# Editing a nanobody against sulfur reduction protein DsrE

The starting design is a nanobody (VHH) that sits across a mostly helical face of sulfur reduction protein DsrE, using all three CDRs and part of its framework. All structures and outcomes here are computed predictions, not assay results. Residues are numbered sequentially along each chain, not by an antibody scheme.

Target: MSDSKIAVVIYEPIGSDASRVYRGLKTALEFKQAGDNVVVVFDGSGVESLAAISDPSHKMNPLAVALQDNILGACGFCVTSHQVSDPIATGGWPLLTDNKGEASIRNLVVDGYQILNF

Starting design: QVQLVESGGGMVQPGGSLRLSCAASGFTFDDFFDSWVRRAPGKGPEWVSTISWDGSIISYADSVKGRFTISRDNAKNTLYLQMNSLKPEDTALYYCARHVFDDDEFVEAHWGQGTQVTVSS

Predicted starting complex, target first:
């Protein structure tokens, strides 16, 4: 049983820097494969990345499905404001709304997660 | 030079079973994920299952959990999908895919040509 609690928070939109999104997902995968408690959150413009990689034909889709049990979800407000509600819903991803409709990074810190931002 | 070849499709009655195979050749050793993706008539692609090269990560779509089993034989470089309790909605062209992660931070996707599965009475 691992002692590490890691939250990988992806802010980068995949259309801007696909390499940064890739590194965030691979980092989460490294922790998962080591048996660590890792969760992934898509926040801000990063919700566009989850929307894009949810498509089974997207080349990074395998990373999303390999991490499907680790992905806590996407910021609810951000999904709406970035106009990706339909692909997020189709992918079955939870919306995170604990901070007045947005994802709560504070709750992750309070729960003991170290935060790695991408 | 690289190639993925699916086989094992066919026609079965509801409740039946099939085992799909995907033979891989021409790949060098890398960090990769193998997947099954299906495309029903008139529909877009639907992810079915994924397995990492060492088998440490296995994922299934909710629609197939408990009925389908993905596996690999690394000695034969072959991916399998055991499909049990088949339903008419499983009718589709089934593709295998290999996604390879390289040192340049890119994912290369390689696809087979597909094998048809038809479930009807």
């Amino acid at each position: 049983m691992s002692d590490s609690k890691i939250a990988v928070v992806i802010y980068e939109p995949i259309g801007s820097d696909a390499s940064r999104v890739y590194r965030g997902l691979k980092t989460a995968l490294e922790f998962k494969q080591a048996g660590d408690n890792v969760v992934v959150v898509f926040d801000g413009s990063g919700v566009e990345s989850l929307a894009a990689i949810s498509d089974p034909s997207h080349k990074m889709n395998p990373l999303a499905v390999a991490l499907q049990d680790n992905i806590l979800g996407a910021c609810g407000f951000c999904v709406t404001s970035h106009q990706v509600s339909d692909p997020i819903a189709t992918g079955g991803w939870p919306l995170l709304t604990d901070n007045k409709g947005e994802a709560s990074i504070r709750n992750l810190v309070v729960d003991g997660y170290q935060i790695l931002n991408f | 030079q690289v190639q993925l070849v699916e086989s094992g499709g066919g026609m079965v009655q509801p409740g039946g079973s099939l085992r799909l195979s995907c033979a891989a050749s021409g790949f060098t050793f890398d960090d990769f994920f193998d997947s099954w993706v299906r495309r029903a008539p008139g529909k877009g692609p639907e992810w079915v299952s994924t397995i990492s090269w060492d088998g440490s990560i296995i994922s299934y779509a909710d629609s197939v959990k408990g009925r389908f089993t993905i596996s690999r034989d690394n000695a034969k470089n072959t991916l399998y999908l055991q499909m049990n309790s088949l339903k008419p909605e499983d009718t589709a062209l089934y593709y295998c895919a290999r996604h390879v992660f390289d040192d340049d931070e890119f994912v290369e996707a390689h696809w087979g040509q597909g094998t048809q599965v038809t479930v009807s009475s």

Binder F33, T50 and I57 cover a hydrophobic patch formed by target L29, P62, V65 and A66. Beside it, binder S59 hydrogen-bonds to the backbone of target V65, and the backbone of binder Y60 to target Q68. Framework residues P45 and W47 meet target P56, while binder D31 forms a salt bridge with target K26. In CDR3, H99, F101 and V107 lie among target Y22, K59, P62 and L63, and binder E105 reaches target S19 and R23.

Each round edits the parent, meaning the best design so far.

## Round 1: H99W and V107I

H99W and V107I, both in CDR3, are predicted to destabilize the complex greatly. Tryptophan keeps the histidine's contacts with target K59 and P62, and isoleucine adds target M60 and L63, while binder E105 leaves target R23. The bulky indole may strain the loop, but the contacts do not explain so large a drop. The starting design remains the parent.

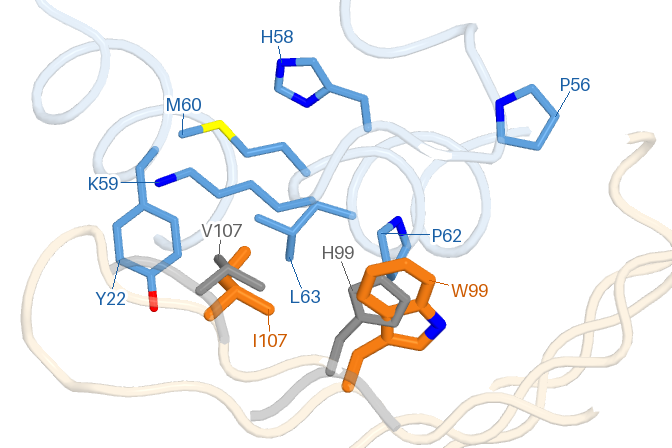
H99W and V107I near target Y22, K59, M60, P62 and L63, with old side chains gray, new ones orange and target residues blue. In every panel, a dashed line is a polar contact in that particular model; the text follows the consensus of the predictions, so the two can differ.

## Round 2: D31N and E105H

D31N in CDR1 and E105H in CDR3 are predicted to be tolerated, with little change either way. Asparagine gives up the salt bridge to target K26. Histidine loses target Y22 but still touches R23 and hydrogen-bonds to S19, suggesting that neither negative charge is essential here. The parent stays.

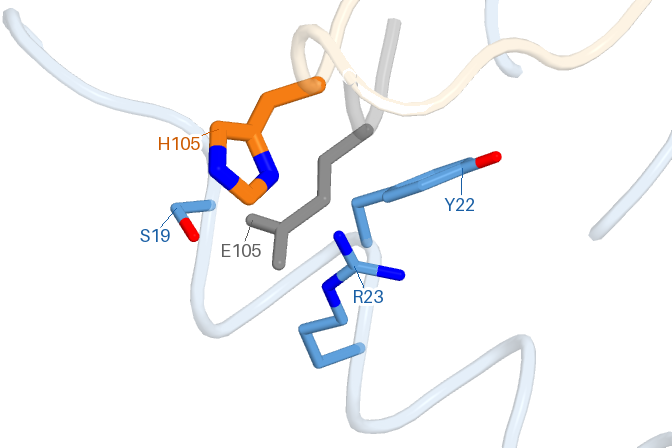
E105H beside target S19, Y22 and R23.

## Round 3: T50Y and D102W

With T50Y in CDR2 and D102W in CDR3, computed binding goes down sharply. The nanobody can no longer be placed reliably. In the parent, threonine rests against target V65 and aspartate only grazes target Y22. There may be no room for a ring at position 50, though either enlargement could be responsible. Both edits are dropped.

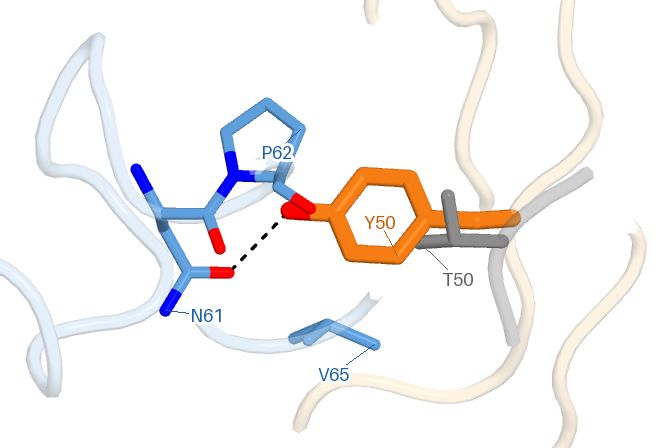
T50Y near target N61, P62 and V65.

## Round 4: D31E and I57V

D31E in CDR1 and I57V in CDR2 are predicted to impair binding severely. Glutamate keeps the charge yet loses the bridge to target K26. Valine, a carbon shorter than isoleucine, retains target K32 and A66 but misses L29 and Q33, and binder E105 loses target R23. Since round 2 tolerates losing the bridge, poorer coverage of the hydrophobic patch is the likelier cause. Neither edit is kept.

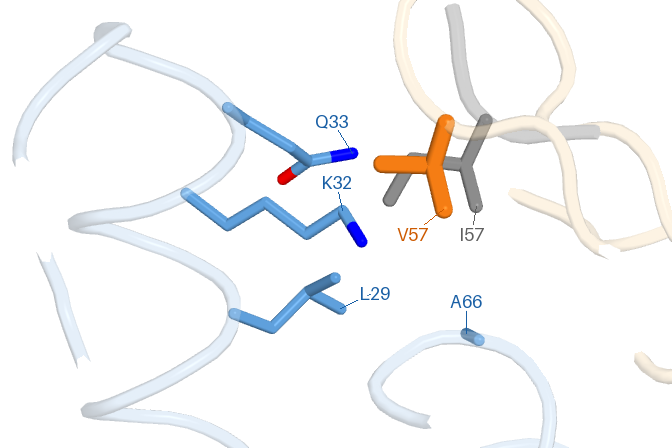
I57V among target L29, K32, Q33 and A66.

## Round 5: F106W and V107D

The CDR3 edits F106W and V107D make the design far less likely to bind, by the model. No dependable arrangement emerges. The parent's phenylalanine only brushes target Y22 and K59, whereas its valine sits against both. Burying a carboxylate there may be costly even beside a lysine, although the larger ring could also interfere. The parent stands.

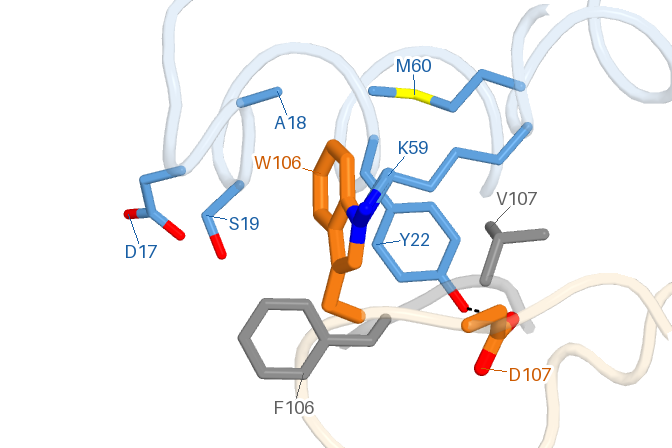
F106W and V107D near target S19, Y22, K59 and M60.

## Round 6: D102T and V107I

D102T and V107I in CDR3 are predicted to improve binding. Threonine makes no lasting contact where aspartate skimmed target Y22. Isoleucine keeps target Y22 and K59 and extends to M60, a plausible hydrophobic gain, though the edits are not separated. The result also points to H99W as the problem in round 1. Both edits enter the new parent.

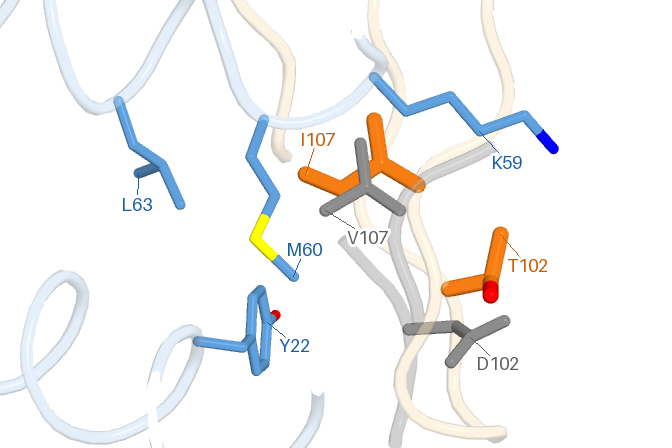
D102T and V107I with target Y22, K59, M60 and L63.

## Round 7: I57L and T102D

I57L in CDR2 and the CDR3 reversion T102D are predicted to be very damaging. Leucine holds target L29, K32 and Q33 but loses A66, and binder Y60 loses its backbone hydrogen bond to target Q68. A new bond from the aspartate's backbone to target Y22 does not compensate. The fit may depend on where the side chain at 57 branches. Both edits are discarded.

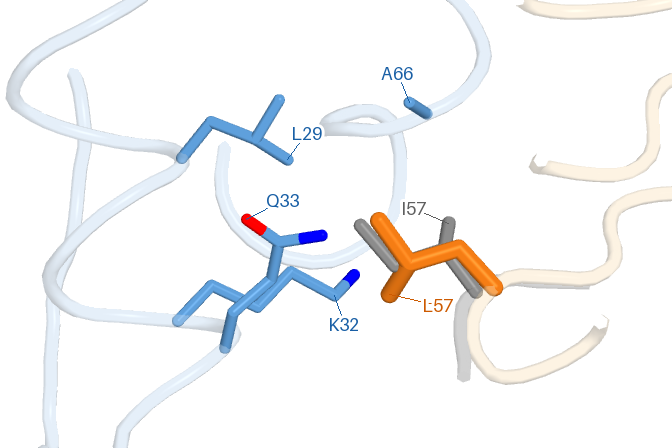
I57L beside target L29, K32, Q33 and A66.

## Round 8: I57Q and F101L

Computed binding goes down steeply with I57Q in CDR2 and F101L in CDR3. The binder's placement becomes uncertain. Glutamine brings a polar amide where isoleucine covered target L29 and A66, and leucine removes the ring that met target L63. Either could weaken hydrophobic packing. The parent is unchanged.

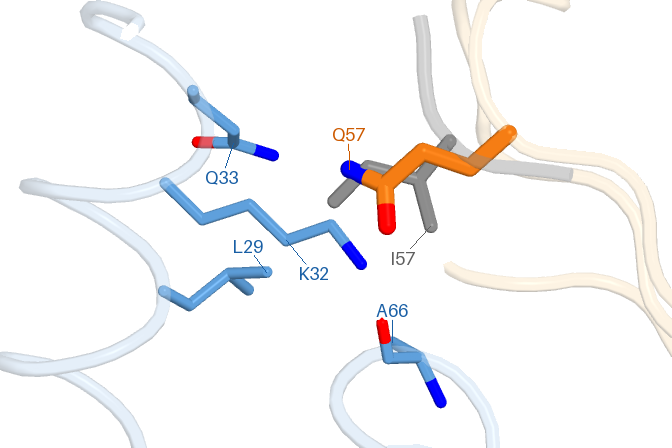
I57Q near target L29, K32, Q33 and A66.

## Round 9: D31S and F101D

D31S in CDR1 and F101D in CDR3 are predicted to destabilize the complex. The salt bridge to target K26 passes from binder position 31 to D101, which also hydrogen-bonds to target Y22 but abandons L63. Binder E105 loses its bonds to target S19 and R23, and binder I107 loses target K59. The new polar contacts apparently cannot repay these losses, and the edits are dropped.

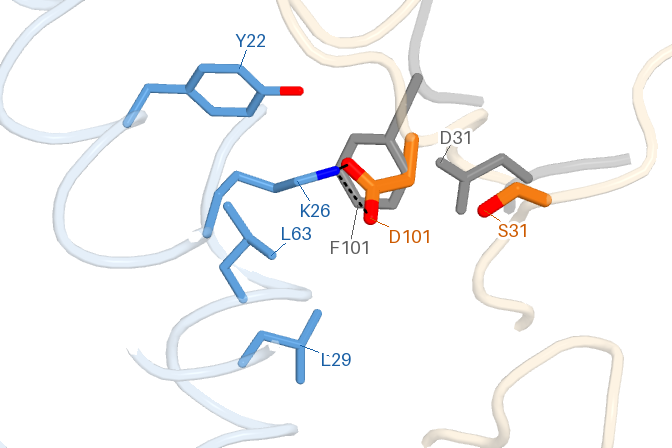
D31S and F101D with target Y22, K26, L29 and L63.

## Round 10: I57T and E105D

I57T in CDR2 and E105D in CDR3 are predicted to impair binding. Threonine hydrogen-bonds to target Q33 and keeps A66, but no longer covers L29 or K32. The shorter aspartate preserves the salt bridge to target R23 and touches Y22, yet misses S19. Reduced reach at either position could explain the decline. The parent remains.

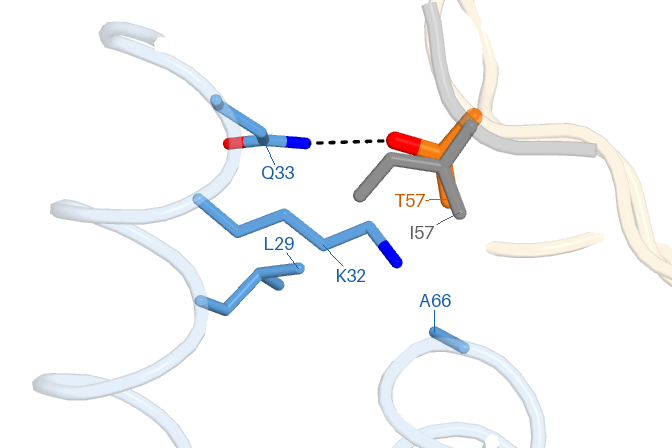
I57T among target L29, K32, Q33 and A66.

## Round 11: S59I and E105Q

S59I in CDR2 and E105Q in CDR3 leave the design much less likely to bind, by the model. Isoleucine trades the hydrogen bond to target V65 for contact with A66. Glutamine keeps the bond to target S19 but cannot form the R23 salt bridge. Binder F101 gains target K26, while binder W47, T50 and I57 lose target P56, V65 and A66, respectively, suggesting that I59 crowds its neighbors. Neither edit is retained.

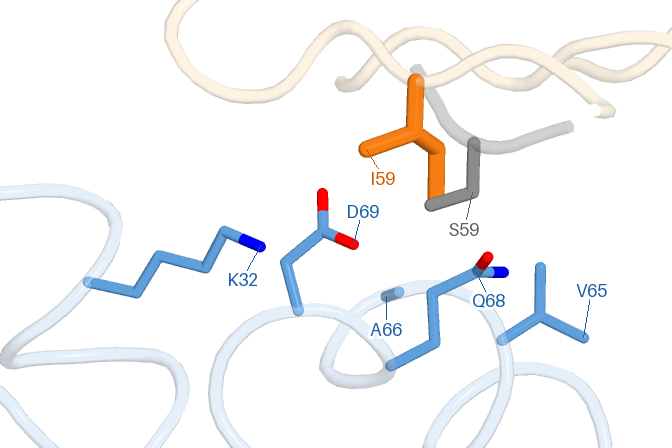
S59I near target V65, A66 and Q68.

## Round 12: F33Y and S59F

F33Y in CDR1 and S59F in CDR2 are predicted to destabilize the complex severely. Tyrosine loses target L29 and L63, a nonpolar setting that may not suit its hydroxyl. Phenylalanine replaces serine's hydrogen bond with contacts to target V65, A66, Q68 and D69. Although binder F101 gains target K26, binder W47 loses target Q68 and binder I57 loses target L29 and K32, possibly through crowding. The parent stays.

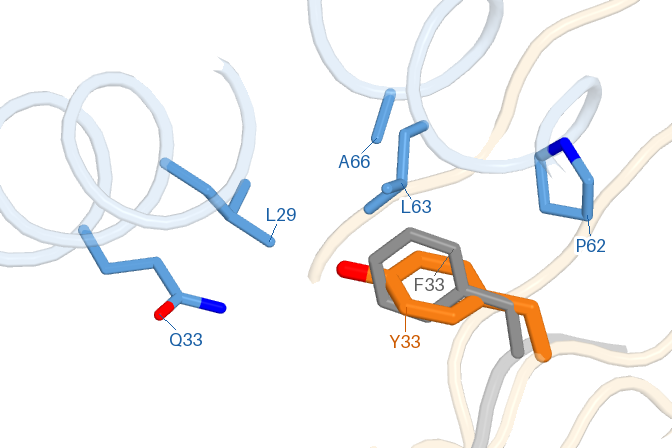
F33Y beside target L29, P62, L63 and A66.

## Round 13: I57W and F101W

I57W in CDR2 and F101W in CDR3 are predicted to be highly damaging. The model finds no convincing way to seat the binder. The parent's isoleucine fits between target L29 and A66, and its phenylalanine meets target L63. Tryptophan is hydrophobic too, but may be oversized for one or both sites. Neither edit carries forward.

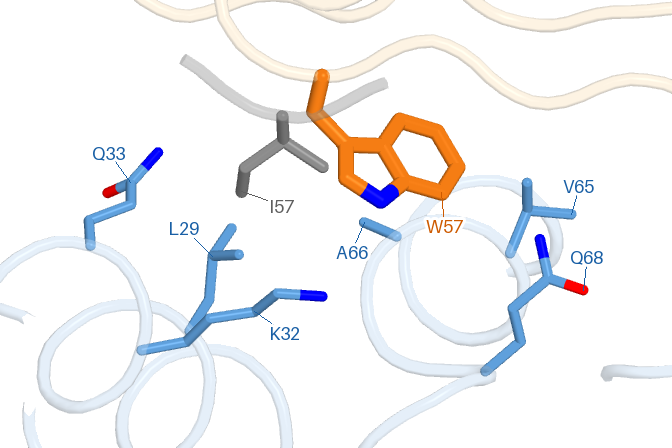
I57W near target L29, K32, Q33 and A66.

## Round 14: S59V and A109Q

With S59V in CDR2 and A109Q in CDR3, computed binding goes up. Valine exchanges serine's hydrogen bond for nonpolar contact with target V65 and A66. Where alanine had no regular partner, the longer glutamine hydrogen-bonds to the backbone of target S57 and lies along K59. Binder P45 also gains contact with target P56. A better hold on this target loop may explain the gain, and both edits join the parent.

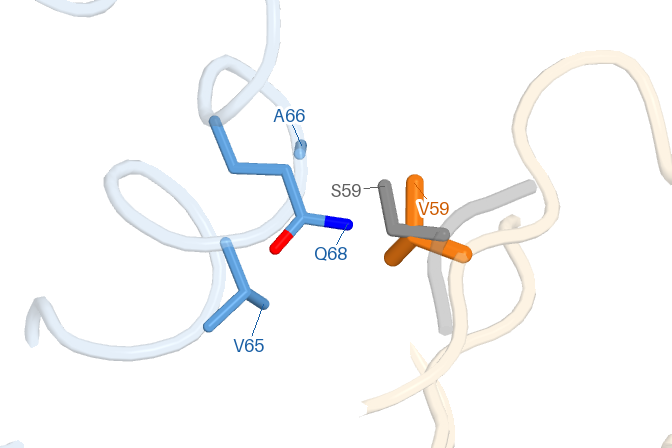
S59V beside target V65, A66 and Q68.

## Round 15: D104Q and I107S

The CDR3 edits D104Q and I107S are predicted to impair binding greatly. Position 104 has no persistent contact before or after. Serine hydrogen-bonds to the backbone of target K59 but gives up isoleucine's packing against Y22, K59 and M60.

The nanobody shifts: its T102 and F106 gain contacts around target A18, S19 and Y22, while its P45 and W47 leave target P56 and its Y60 releases target Q68. Hydrophobic bulk at 107 may help set the orientation. The parent is kept.

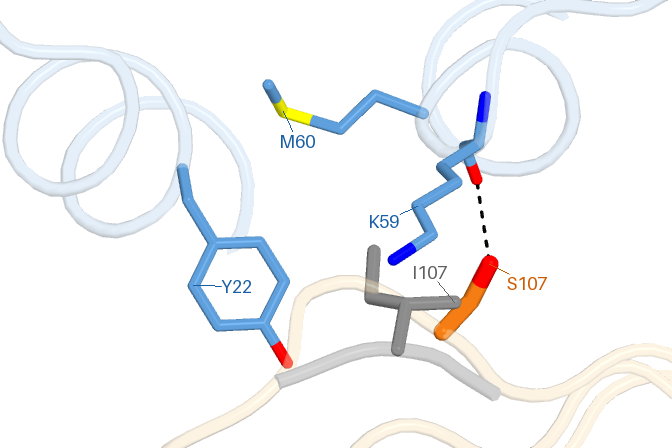
I107S near target Y22, K59 and M60.

## Round 16: S52K and H99Y

S52K in CDR2 and H99Y in CDR3 are predicted to stabilize the complex. Lysine only grazes target Q33, where serine had no lasting contact. Tyrosine keeps target K59 and P62 and adds a hydrogen bond to the backbone of P56. Binder W111 takes over from W47 against target P56, and binder D31 loses its salt bridge.

Tyrosine seems the likelier contributor, offering a terminal hydroxyl that histidine and tryptophan lack, but it is not tested alone. Both edits pass into the parent.

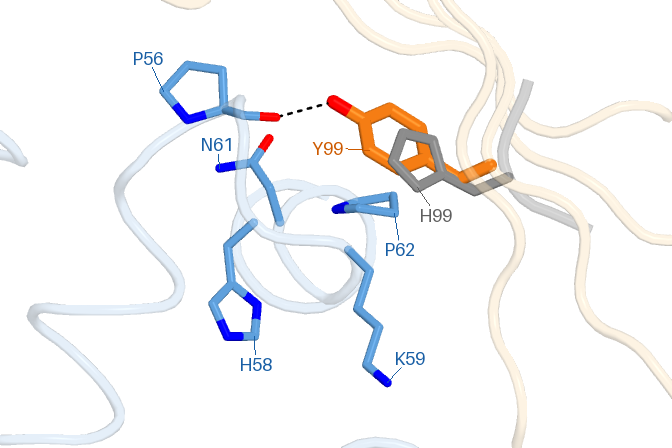
H99Y with target P56, K59 and P62.

## Round 17: T50L and I107Q

T50L in CDR2 and I107Q in CDR3 send computed binding far down. Leucine adds target P62 to V65, but binder F33 loses target P62, as if displaced. Glutamine keeps target Y22 and K59 but loses the nonpolar M60. Binder S56 and Y99 also lose target Q33 and K59, respectively, and new CDR3 backbone bonds to target Y22 and R23 do not compensate. Both edits are dropped.

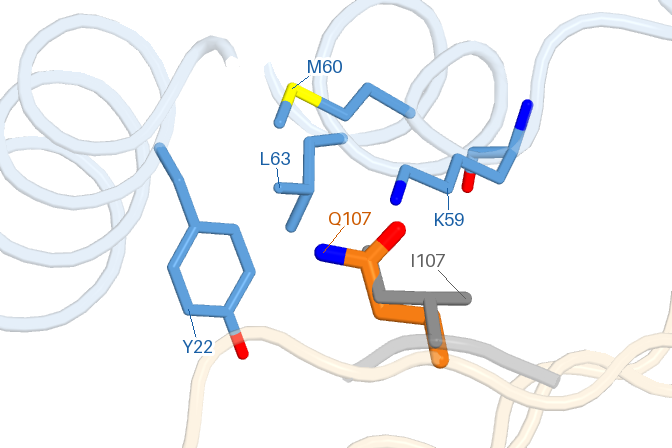
I107Q among target Y22, K59, M60 and L63.

## Round 18: F29Y and V59S

F29Y in CDR1 and the CDR2 reversion V59S leave computed binding about level. Neither ring at binder position 29 engages the target consistently. Serine regains its bond to the backbone of target V65 in place of valine's contacts with V65 and Q68. This apparently even trade suggests that A109Q supplies much of the gain in round 14. The parent stays.

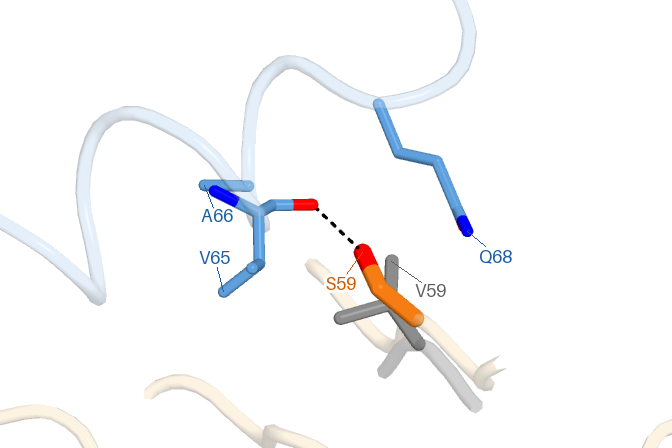
V59S beside target V65, A66 and Q68.

## Round 19: F33L and T50F

F33L in CDR1 and T50F in CDR2 are predicted to be severely damaging. The complex has no trustworthy geometry. One edit removes the ring covering target P62 and A66, and the other introduces a ring beside target V65. Crowding at position 50 would agree with rounds 3 and 17, though F33L may share the blame. Neither edit is kept.

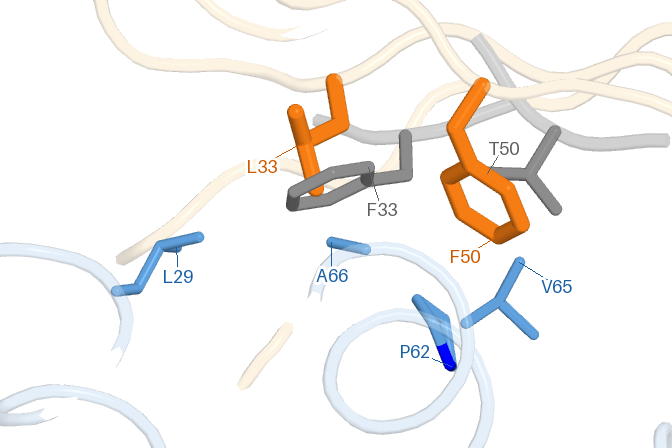
F33L and T50F near target L29, P62, V65 and A66.

## The resulting design

The best design comes from round 16 and carries S52K, S59V, H99Y, D102T, V107I and A109Q. It is predicted to bind far better than the starting design, with a confidently modelled interface.

Final design: QVQLVESGGGMVQPGGSLRLSCAASGFTFDDFFDSWVRRAPGKGPEWVSTIKWDGSIIVYADSVKGRFTISRDNAKNTLYLQMNSLKPEDTALYYCARYVFTDDEFIEQHWGQGTQVTVSS

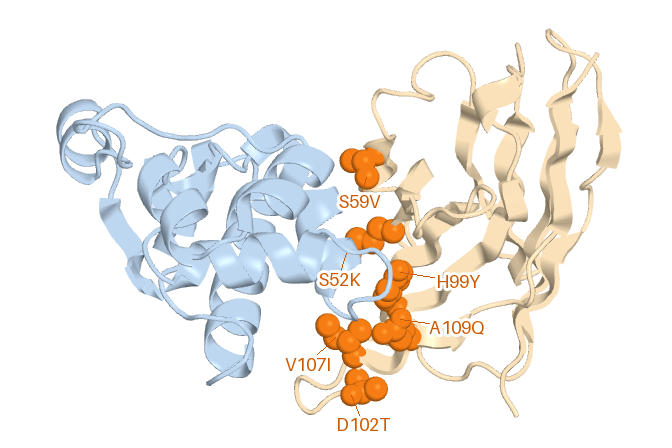
The final complex, with the target pale blue, the binder pale orange and side chains that differ from the start as orange spheres.

## What this target wants from a binder

Because the edits come in pairs, preferences at single positions are inferences. Over target L29, P62, V65 and A66, the predictions favor a close fit from binder F33, a small T50 and I57. Every design replacing one of these fares worse, even with valine or leucine at 57. Binder position 59 accepts serine or valine, while the framework's W47 and Y60 backbone hold target Q68.

Along target P56 to M60, the predictions favor side chains that combine packing with a hydrogen bond to the backbone, as binder Y99 and Q109 do. Framework V37, P45 and W111 support them around target P56. Near target Y22, the favored binder residues are an aromatic F101 reaching target L63 and an aliphatic I107 reaching target M60. Binder E105 suits target S19 and R23, though histidine appears tolerated, and the salt bridge to target K26 seems dispensable.

On the binder, the predictions argue against larger residues at 50, isoleucine or phenylalanine at 59, tryptophan at 99, and polar or charged residues at 57, 101 and 107. They favor new hydrogen bonds that leave the central hydrophobic packing in place.